The target is the molecular chaperone DnaJ from Opitutae, possibly a single domain of it: MKKSEIFLPKVEAAPDNRLFRFSLGQALYEEGATAAAIPHLQQCAESRADWMLPRILLGKAYLQTGQAPKAKPILEAALALAIEQHHDDPAAELKDILDELS

The starting binder is a nanobody of 114 residues: QVQLQESGGGLVQAGGSLRLSCAASGSIFIFFMIGWYRQAPGKQREFVAISYGDEVGSAGSVKGRFTISRDNAKNTVYLQMNSLEPEDTAVYYCNVDSFPTSYWGQGTQVTVSA

The predicted pose of the binder on its target:
């Protein structure tokens, strides 16, 4: 059973649970349903300012759907969070991604 | 890089309790998505519980019986398992969602006898 099939009914039953919504958005992104992932990842990022992972995936989803101008500021915010929160591996990967956009 | 070590599994009678621990060797503070999954013999790995900061969520099959919690000072996440049933028998895995990849522990066996 795909991860998105596990979390979709959980999001439907508890639409305000941010963790289920993120798990759905992440699953859709990983499964290649990138455009479908965006509204879920965006809702997560908007709901909590200190949440790095939705910003990373949202930014990457914008890149994959040809929306680089939207992706860049979100990825920059994700990098700032990664540094502040001491997420070394995400920070290194985000630096590489942002270098490729410049 | 995050390394995860589960502990606390074992054999327990139905109706009993166990507390699983997942110790992390990196930053697992309130900024990591941390969860528990389980895999019974012959079944697919299934979701049990997830946490981020002070927020939690659990599978319907364990709601009210299992509680996920964290101790940020010890870099440890717990799964308190009450009212255990034989169908809870599985290997329990700790998971940290991250980027570019997620991290998994080695798993700890929980066996619930009738």
């Amino acid at each position: 059973m795909k991860k998105s099939e596990i979390f979709l009914p959980k999001v439907e039953a508890a639409p305000d649970n941010r963790l289920f919504r993120f798990s759905l958005g992440q699953a859709l992104y990983e499964e290649g349903a990138t455009a479908a992932a965006i509204p879920h990842l965006q809702q997560c990022a908007e709901s909590r300012a200190d949440w790095m992972l939705p910003r990373i995936l949202l930014g990457k989803a914008y890149l994959q759907t040809g929306q680089a101008p939207k992706a860049k500021p979100i990825l920059e915010a994700a990098l700032a969070l990664a540094i502040e929160q001491h997420h070394d591996d995400p920070a290194a990967e985000l630096k590489d991604i942002l270098d490729e956009l410049s | 890089q995050v390394q995860l070590q589960e502990s606390g599994g074992g054999l327990v009678q139905a109706g009993g309790s166990l507390r699983l621990s997942c110790a992390a060797s990196g930053s697992i503070f309130i900024f990591f998505m941390i969860g528990w999954y389980r895999q019974a013999p012959g079944k697919q790995r299934e979701f049990v519980a997830i946490s981020y900061g002070d927020e939690v969520g659990s599978a319907g099959s364990v709601k009210g019986r299992f509680t996920i919690s964290r101790d940020n000072a010890k870099n440890t996440v717990y799964l308190q398992m009450n009212s255990l049933e034989p169908e809870d028998t599985a290997v329990y895995y700790c998971n940290v969602d991250s980027f570019p990849t997620s991290y998994w522990g080695q798993g700890t066996q929980v066996t619930v006898s009738a």

The site is largely helical. It offers hydrophobic side chains such as the target's Phe7, Leu19, Phe20 and Phe22, with charged ones such as Lys3, Arg18, Glu30 and Arg48 around them. The nanobody meets it with all three CDR loops and part of its framework. Residues are numbered sequentially along each chain, with no antibody numbering scheme.

All the structures and binding outcomes here are computed, and none is measured. Each variant is made from, and compared with, the best design so far, called the baseline.

Q: What does T101G, in CDR3, do to the starting design?

A: The modelled interface deteriorates, so the change is dropped. Thr101 has no steady contact with the target, and Gly101 only grazes the target's Glu30. Elsewhere some hydrogen bonds appear, while the binder's Met33 loses its packing on the target's Trp51 and its Tyr52 loses that on Arg48. Glycine may make the loop too flexible, but the contacts give no clear explanation.

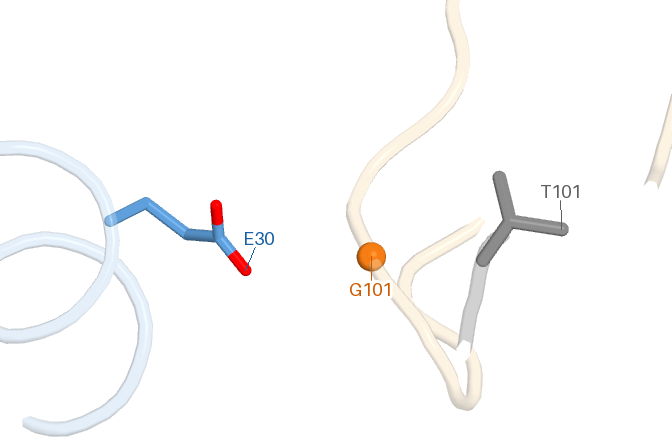
T101G beside the target's Glu30, with the old side chain in gray, the new one in orange and target residues in blue. Only one of the repeated predictions is pictured each time, with dashes for its possible hydrogen bonds; the description keeps to bonds found in a majority of the models.

Q: How does S51Y, in CDR2, fare?

A: The modelled interface deteriorates sharply, and serine stays. Ser51 only brushes the target's Leu19, and with tyrosine there the binder has no reliable predicted pose. The large ring may not fit where serine does, and could disturb the neighbouring binder residues that lie against the target.

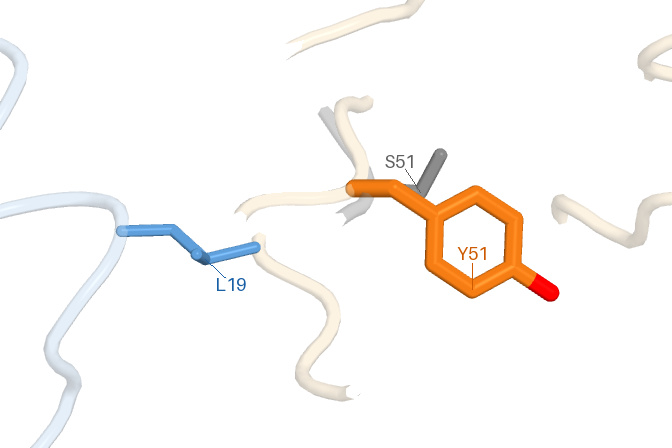
S51Y near the target's Leu19, with the variant laid onto the earlier design's pose.

Q: What follows from S102D, in CDR3?

A: The modelled interface improves, and this variant becomes the baseline. Neither Ser102 nor Asp102 holds a steady contact with the target in this pose. The binder's Tyr52 gains a hydrogen bond to the target's Asp50, while its Gln44 loses one to the backbone of the target's Met1. The added negative charge might suit the target's basic residues, but no direct contact accounts for the gain.

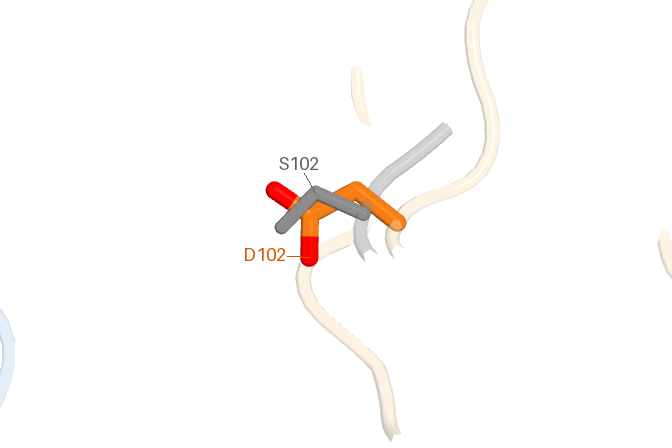
S102D, with no target residue close enough to be drawn.

Q: What happens when Y52D trades a CDR2 aromatic ring for an acid?

A: The change improves the modelled interface and is carried forward. Tyr52 packs on the target's Leu19, Arg48 and Trp51 and hydrogen-bonds to its Asp50. Asp52 keeps only the Leu19 contact and adds a salt bridge with the target's Arg18.

The pose also shifts. The binder's framework Tyr37 comes to rest on the target's Lys3, Ile6 and Phe7, while its CDR1 residues Ile28 and Phe31 give up some contacts. The gain could come from the new charge pair, or from the seating that a smaller side chain allows.

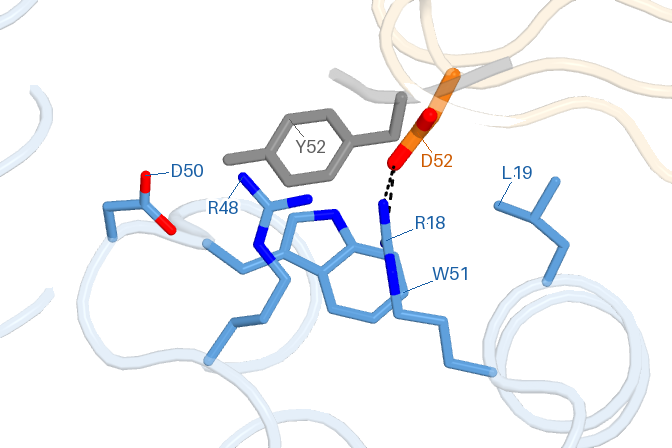
Y52D among the target's Arg18, Leu19, Arg48, Asp50 and Trp51.

Q: What do the CDR2 changes D52V/V56T/G57A do together?

A: With these the modelled interface improves, and all three enter the baseline. Val52 stays on the target's Leu19 but cannot form the salt bridge with Arg18. Thr56, like the valine it replaces, is only in slight contact with Leu19. Ala57 packs on the target's Leu19 and Phe20, which glycine merely skims. The binder's Glu55 also gains a salt bridge with the target's Arg48, while its Met33 loses contact with Leu19 and its Tyr37 with Lys3.

Small nonpolar side chains plausibly suit this hydrophobic patch, though no single change can take the credit. Position 52 evidently does not have to be charged.

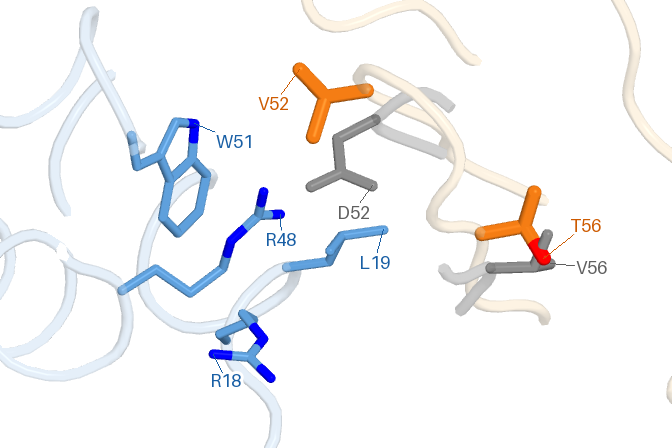
D52V and V56T with the target's Arg18, Leu19, Arg48 and Trp51.

Q: How does the design respond to M33F, in CDR1?

A: The modelled interface deteriorates greatly, and methionine is retained. Met33 packs on the target's Phe22, and Phe33 packs on both Phe22 and Leu19. The added contact therefore does not explain the result. One possibility is that a slim, flexible methionine adapts to this space in a way a rigid ring cannot.

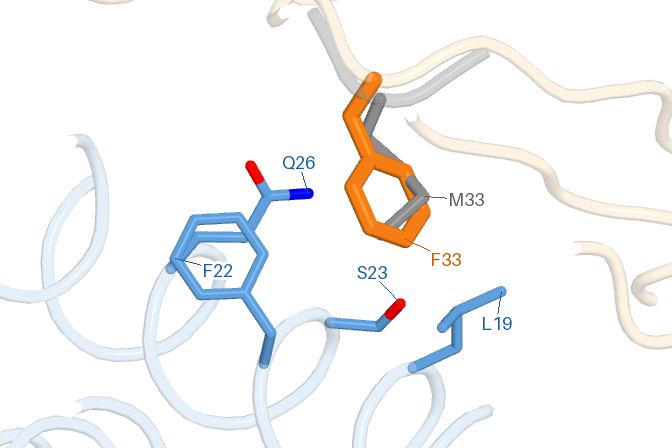
M33F beside the target's Leu19, Phe22, Ser23 and Gln26.

Q: What about M33Q/D97N/F99L, spanning CDR1 and CDR3?

A: There is a large deterioration in the modelled interface, so the baseline stands. Gln33 exchanges methionine's packing on the target's Phe22 for a hydrogen bond to Ser23. Asn97 stays against the target's Gln26 but lacks the salt bridge that Asp97 makes with Lys3. Leu99 keeps the target's Leu53 and Leu57, yet loses Tyr29 and Lys60, which Phe99 reaches.

The binder's Trp104 also comes off the target's Lys3, and its Asp102 gains a backbone hydrogen bond to the target's Glu30. Lost packing and a lost charge pair are both plausible causes, and this variant cannot separate them.

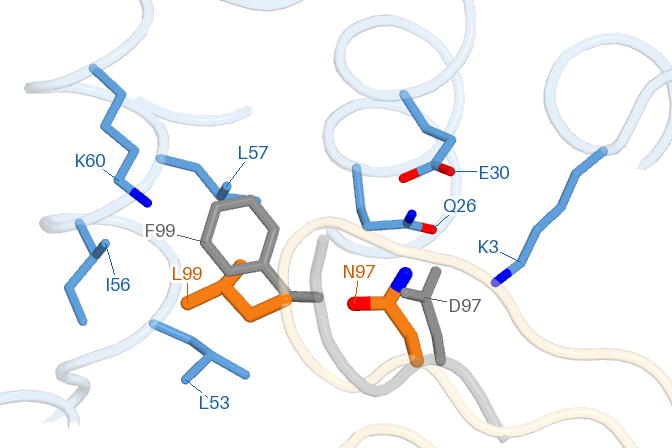
F99L and D97N with the target's Lys3, Gln26, Glu30, Leu53, Ile56, Leu57 and Lys60.

Q: Where does G53E, in CDR2, leave the design?

A: The modelled interface is essentially unchanged, and the baseline keeps its glycine. Gly53 has no steady contact with the target, whereas Glu53 lies against the target's Trp51. It forms no salt bridge with the nearby target Arg48. The position seems to have room for a longer side chain without rewarding this one.

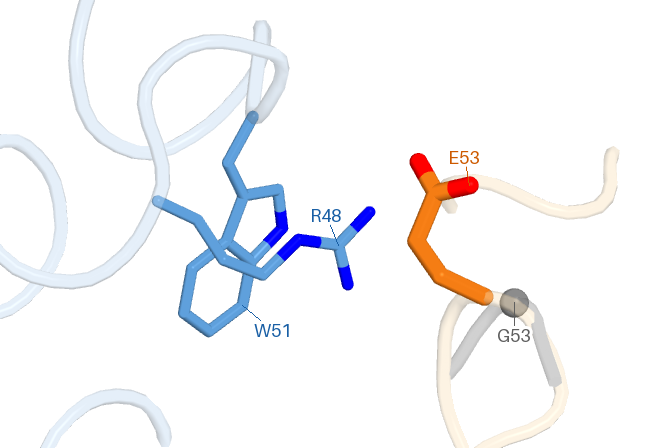
G53E next to the target's Arg48 and Trp51.

Q: What comes of I50Y/S51R/D97L, in CDR2 and CDR3?

A: The modelled interface deteriorates severely, and none of the changes is kept. No dependable pose is predicted, so only the baseline's contacts can guide us. There Ile50 packs on the target's Phe7, Leu19 and Phe20, Ser51 lightly touches Leu19, and Asp97 pairs with the target's Lys3. The variant puts bulk into a hydrophobic contact, enlarges position 51 as S51Y does, and removes a charge. Any of these could contribute.

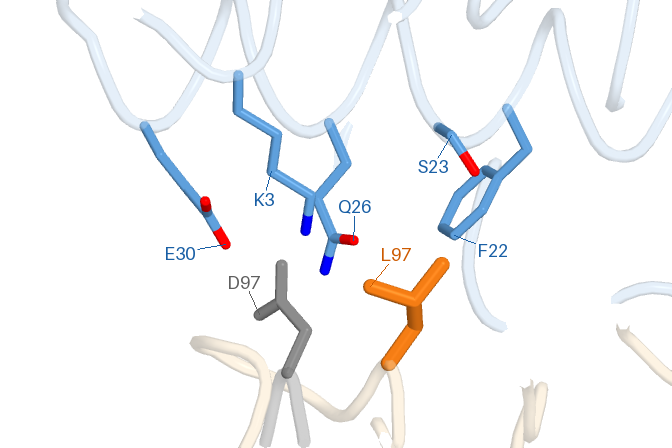
D97L with the target's Lys3, Phe22, Ser23, Gln26 and Glu30.

Q: What does the CDR3 change D97N do by itself?

A: On its own it makes the modelled interface deteriorate, and aspartate stays. Asp97 forms a salt bridge with the target's Lys3, but also sits near the like charge of the target's Glu30. Asn97 removes that repulsion, hydrogen-bonds to Glu30 and still packs on Gln26. Meanwhile the binder's Phe99 moves off the target's Tyr29 and Lys60 and onto Phe22 and Gln26. The salt bridge appears to be worth more than relief from the repulsion, perhaps partly because it holds CDR3 in place.

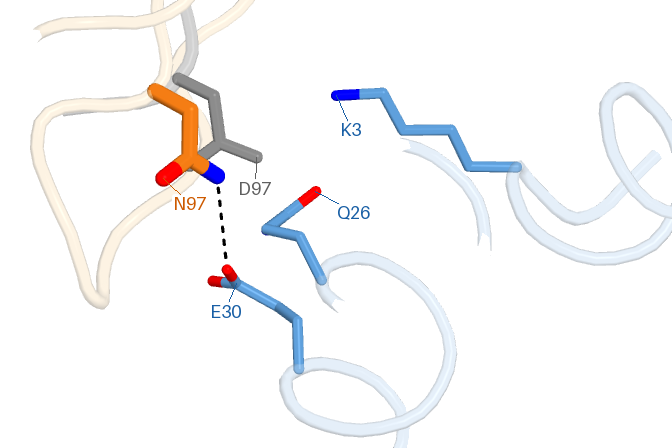
D97N among the target's Lys3, Gln26 and Glu30.

Q: And D102F, further along CDR3?

A: Here the modelled interface deteriorates steeply, so the change is discarded. In the current baseline, Asp102 packs on the target's Lys3 and forms a salt bridge with it, despite lying close to Glu30. Phe102 rests on Glu30 and has neither interaction with Lys3. The binder's Glu55 also loses packing on the target's Arg18, and its Phe99 on Tyr29. Since aspartate outperforms both serine and phenylalanine, this position probably benefits from negative charge.

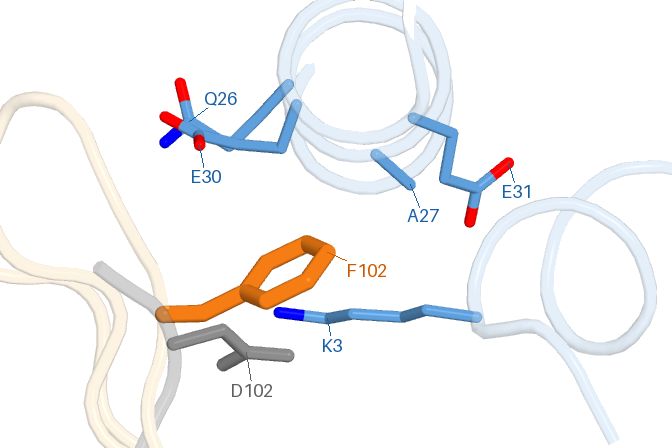
D102F with the target's Lys3, Gln26, Ala27, Glu30 and Glu31.

Q: How does D97L fare as a single change?

A: A large deterioration of the modelled interface follows, and the baseline holds. Leu97 packs on the target's Phe22 and Gln26, but the salt bridge to Lys3 is gone. Both asparagine and leucine lose that pairing, and both fall behind aspartate. Leucine may cost more because it brings no polar group to a spot flanked by charges.

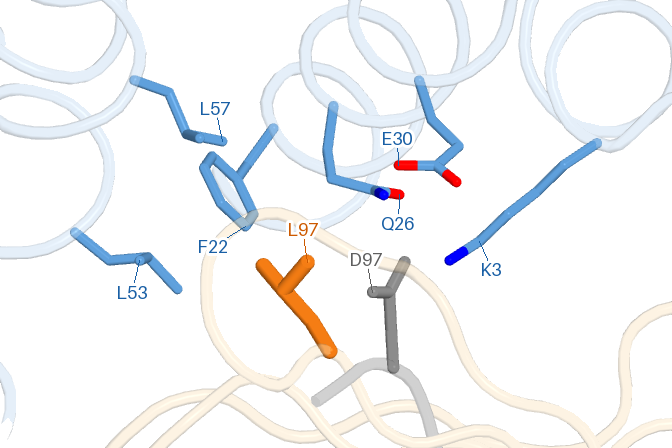
D97L beside the target's Lys3, Phe22, Gln26, Glu30, Leu53 and Leu57.

Q: What is the effect of F99I, in CDR3?

A: The modelled interface deteriorates, leaving phenylalanine in place. Ile99 keeps the target's Leu53 and Leu57 and picks up Phe22, but no longer reaches Tyr29 or Lys60. The binder's Glu55 also loses packing on the target's Arg18. Leu99 misses the same Tyr29 and Lys60 contacts, which suggests that this surface needs the reach of an aromatic ring as well as hydrophobicity.

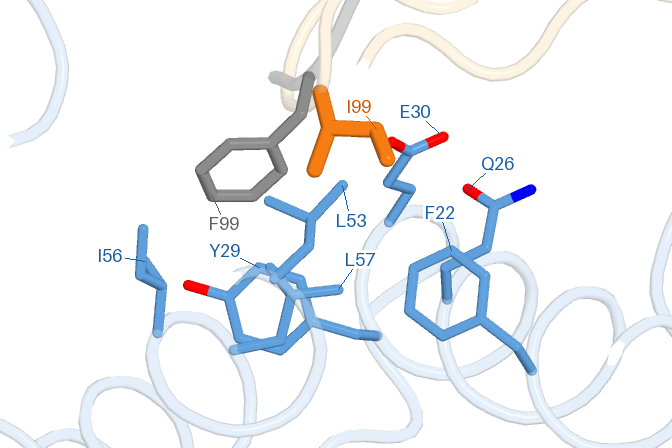
F99I among the target's Phe22, Gln26, Tyr29, Glu30, Leu53, Ile56 and Leu57.

Q: What happens with I50Y/D97V/D102W, in CDR2 and CDR3?

A: The modelled interface deteriorates drastically, and the variant is set aside. Its pose is too uncertain for contacts to be read. It removes both binder aspartates that pair with the target's Lys3, and replacing either alone is already costly. Tyr50 may also crowd the target's Phe7, Leu19 and Phe20, but I50Y is never tested alone, so its share is unknown.

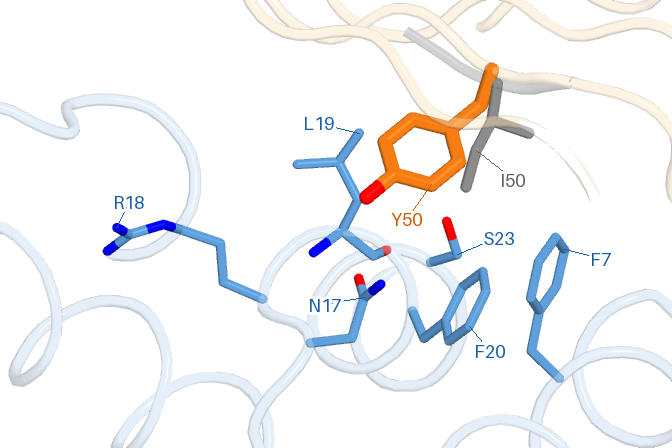
I50Y near the target's Phe7, Asn17, Arg18, Leu19, Phe20 and Ser23, with the variant laid onto the earlier design's pose.

Q: What about F31Y/E55T/F99G, one change in each CDR?

A: Together they bring a major deterioration in the modelled interface, and the baseline remains. No trustworthy pose emerges. In the baseline, Phe31 packs on the target's Met52, His87 and Pro90, Glu55 forms salt bridges with the target's Arg18 and Arg48, and Phe99 covers the surface around the target's Leu53 and Leu57. Threonine cannot make those salt bridges, and glycine has no side chain to pack. Either loss could outweigh the hydroxyl added at position 31, but the effects cannot be told apart.

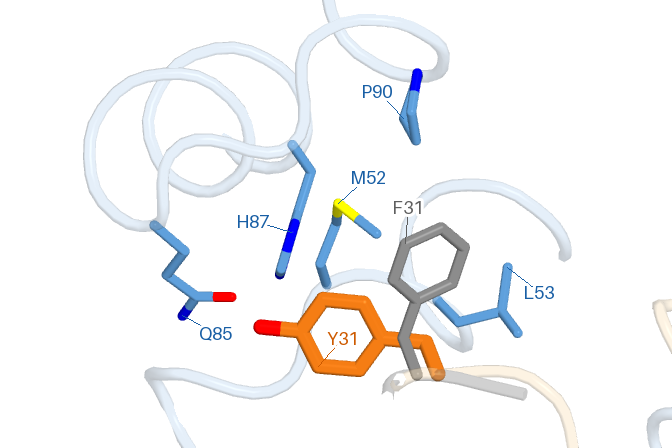
F31Y near the target's Met52, Leu53, Gln85, His87 and Pro90, with the variant laid onto the earlier design's pose.

Q: What does I30T, in CDR1, do?

A: The modelled interface stays about the same, and the change is not adopted. Ile30 and Thr30 each make only glancing contact with the target's His87. The position seems to lie at the rim of the interface, where this swap from nonpolar to polar matters little.

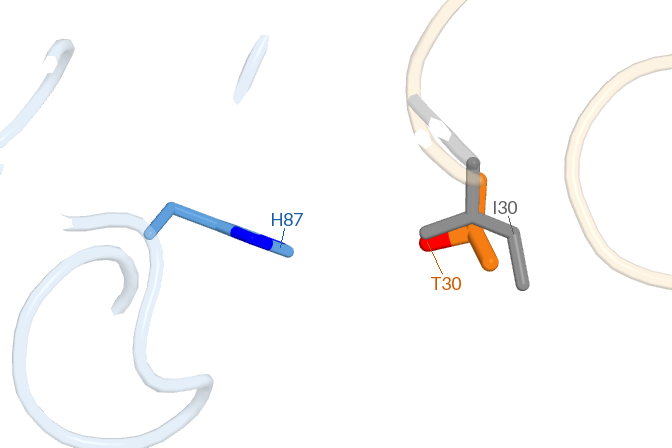
I30T next to the target's His87.

Q: How does A57L, in CDR2, turn out?

A: The modelled interface deteriorates markedly, so alanine is kept. Leu57 packs on the target's Leu19 and Phe20, just as Ala57 does, but the contacts elsewhere rearrange. The binder's Phe32, Met33 and Val52 gain contacts with the target's Leu53, Ser23 and Phe22 respectively, while its Phe31 loses the target's Met52, His87 and Pro90. The larger side chain may act as a wedge, with the cost showing up in CDR1.

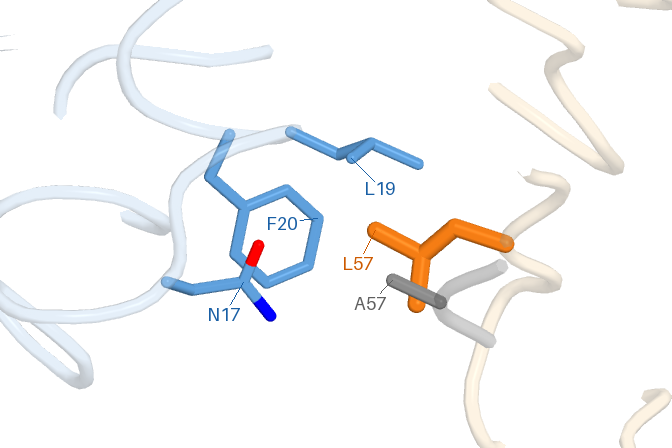
A57L beside the target's Asn17, Leu19 and Phe20.

The best design overall carries Y52V/V56T/G57A/S102D relative to the start. Its modelled interface improves greatly on the starting one and is predicted with confidence. Its sequence is: QVQLQESGGGLVQAGGSLRLSCAASGSIFIFFMIGWYRQAPGKQREFVAISVGDETASAGSVKGRFTISRDNAKNTVYLQMNSLEPEDTAVYYCNVDSFPTDYWGQGTQVTVSA

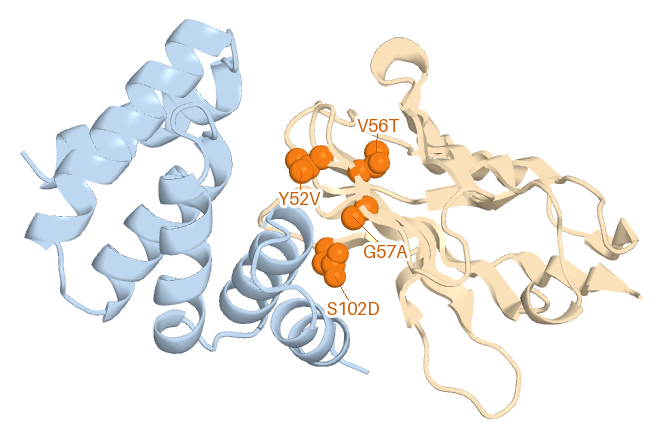
The whole final complex, with the target in pale blue, the binder in pale orange and the side chains that differ from the start as orange spheres.

So what does this target want from a binder? The predictions favor closely fitted nonpolar side chains over the target's Phe7, Leu19 and Phe20, supplied by the binder's Phe47, Ile50, Val52 and Ala57, with Tyr37 alongside. They favor methionine at binder position 33, against the target's Phe22, and an aromatic ring at 99 that spans the target's Tyr29, Leu53, Leu57 and Lys60. The binder's Phe31 covers the target's Met52, His87 and Pro90, though its role is not tested alone.

They also favor acids facing the target's basic residues. The clearest case is aspartate at binder positions 97 and 102, paired with the target's Lys3 even though Glu30 is close. The binder's Glu55 pairs with the target's Arg18 and Arg48, although no variant isolates its contribution.

Binder positions 30 and 53 tolerate the changes tried. The predictions argue against bulky replacements at 33, 51 and 57, a smaller side chain at 99, glycine at 101, and giving up either of the CDR3 aspartates, even in exchange for new packing.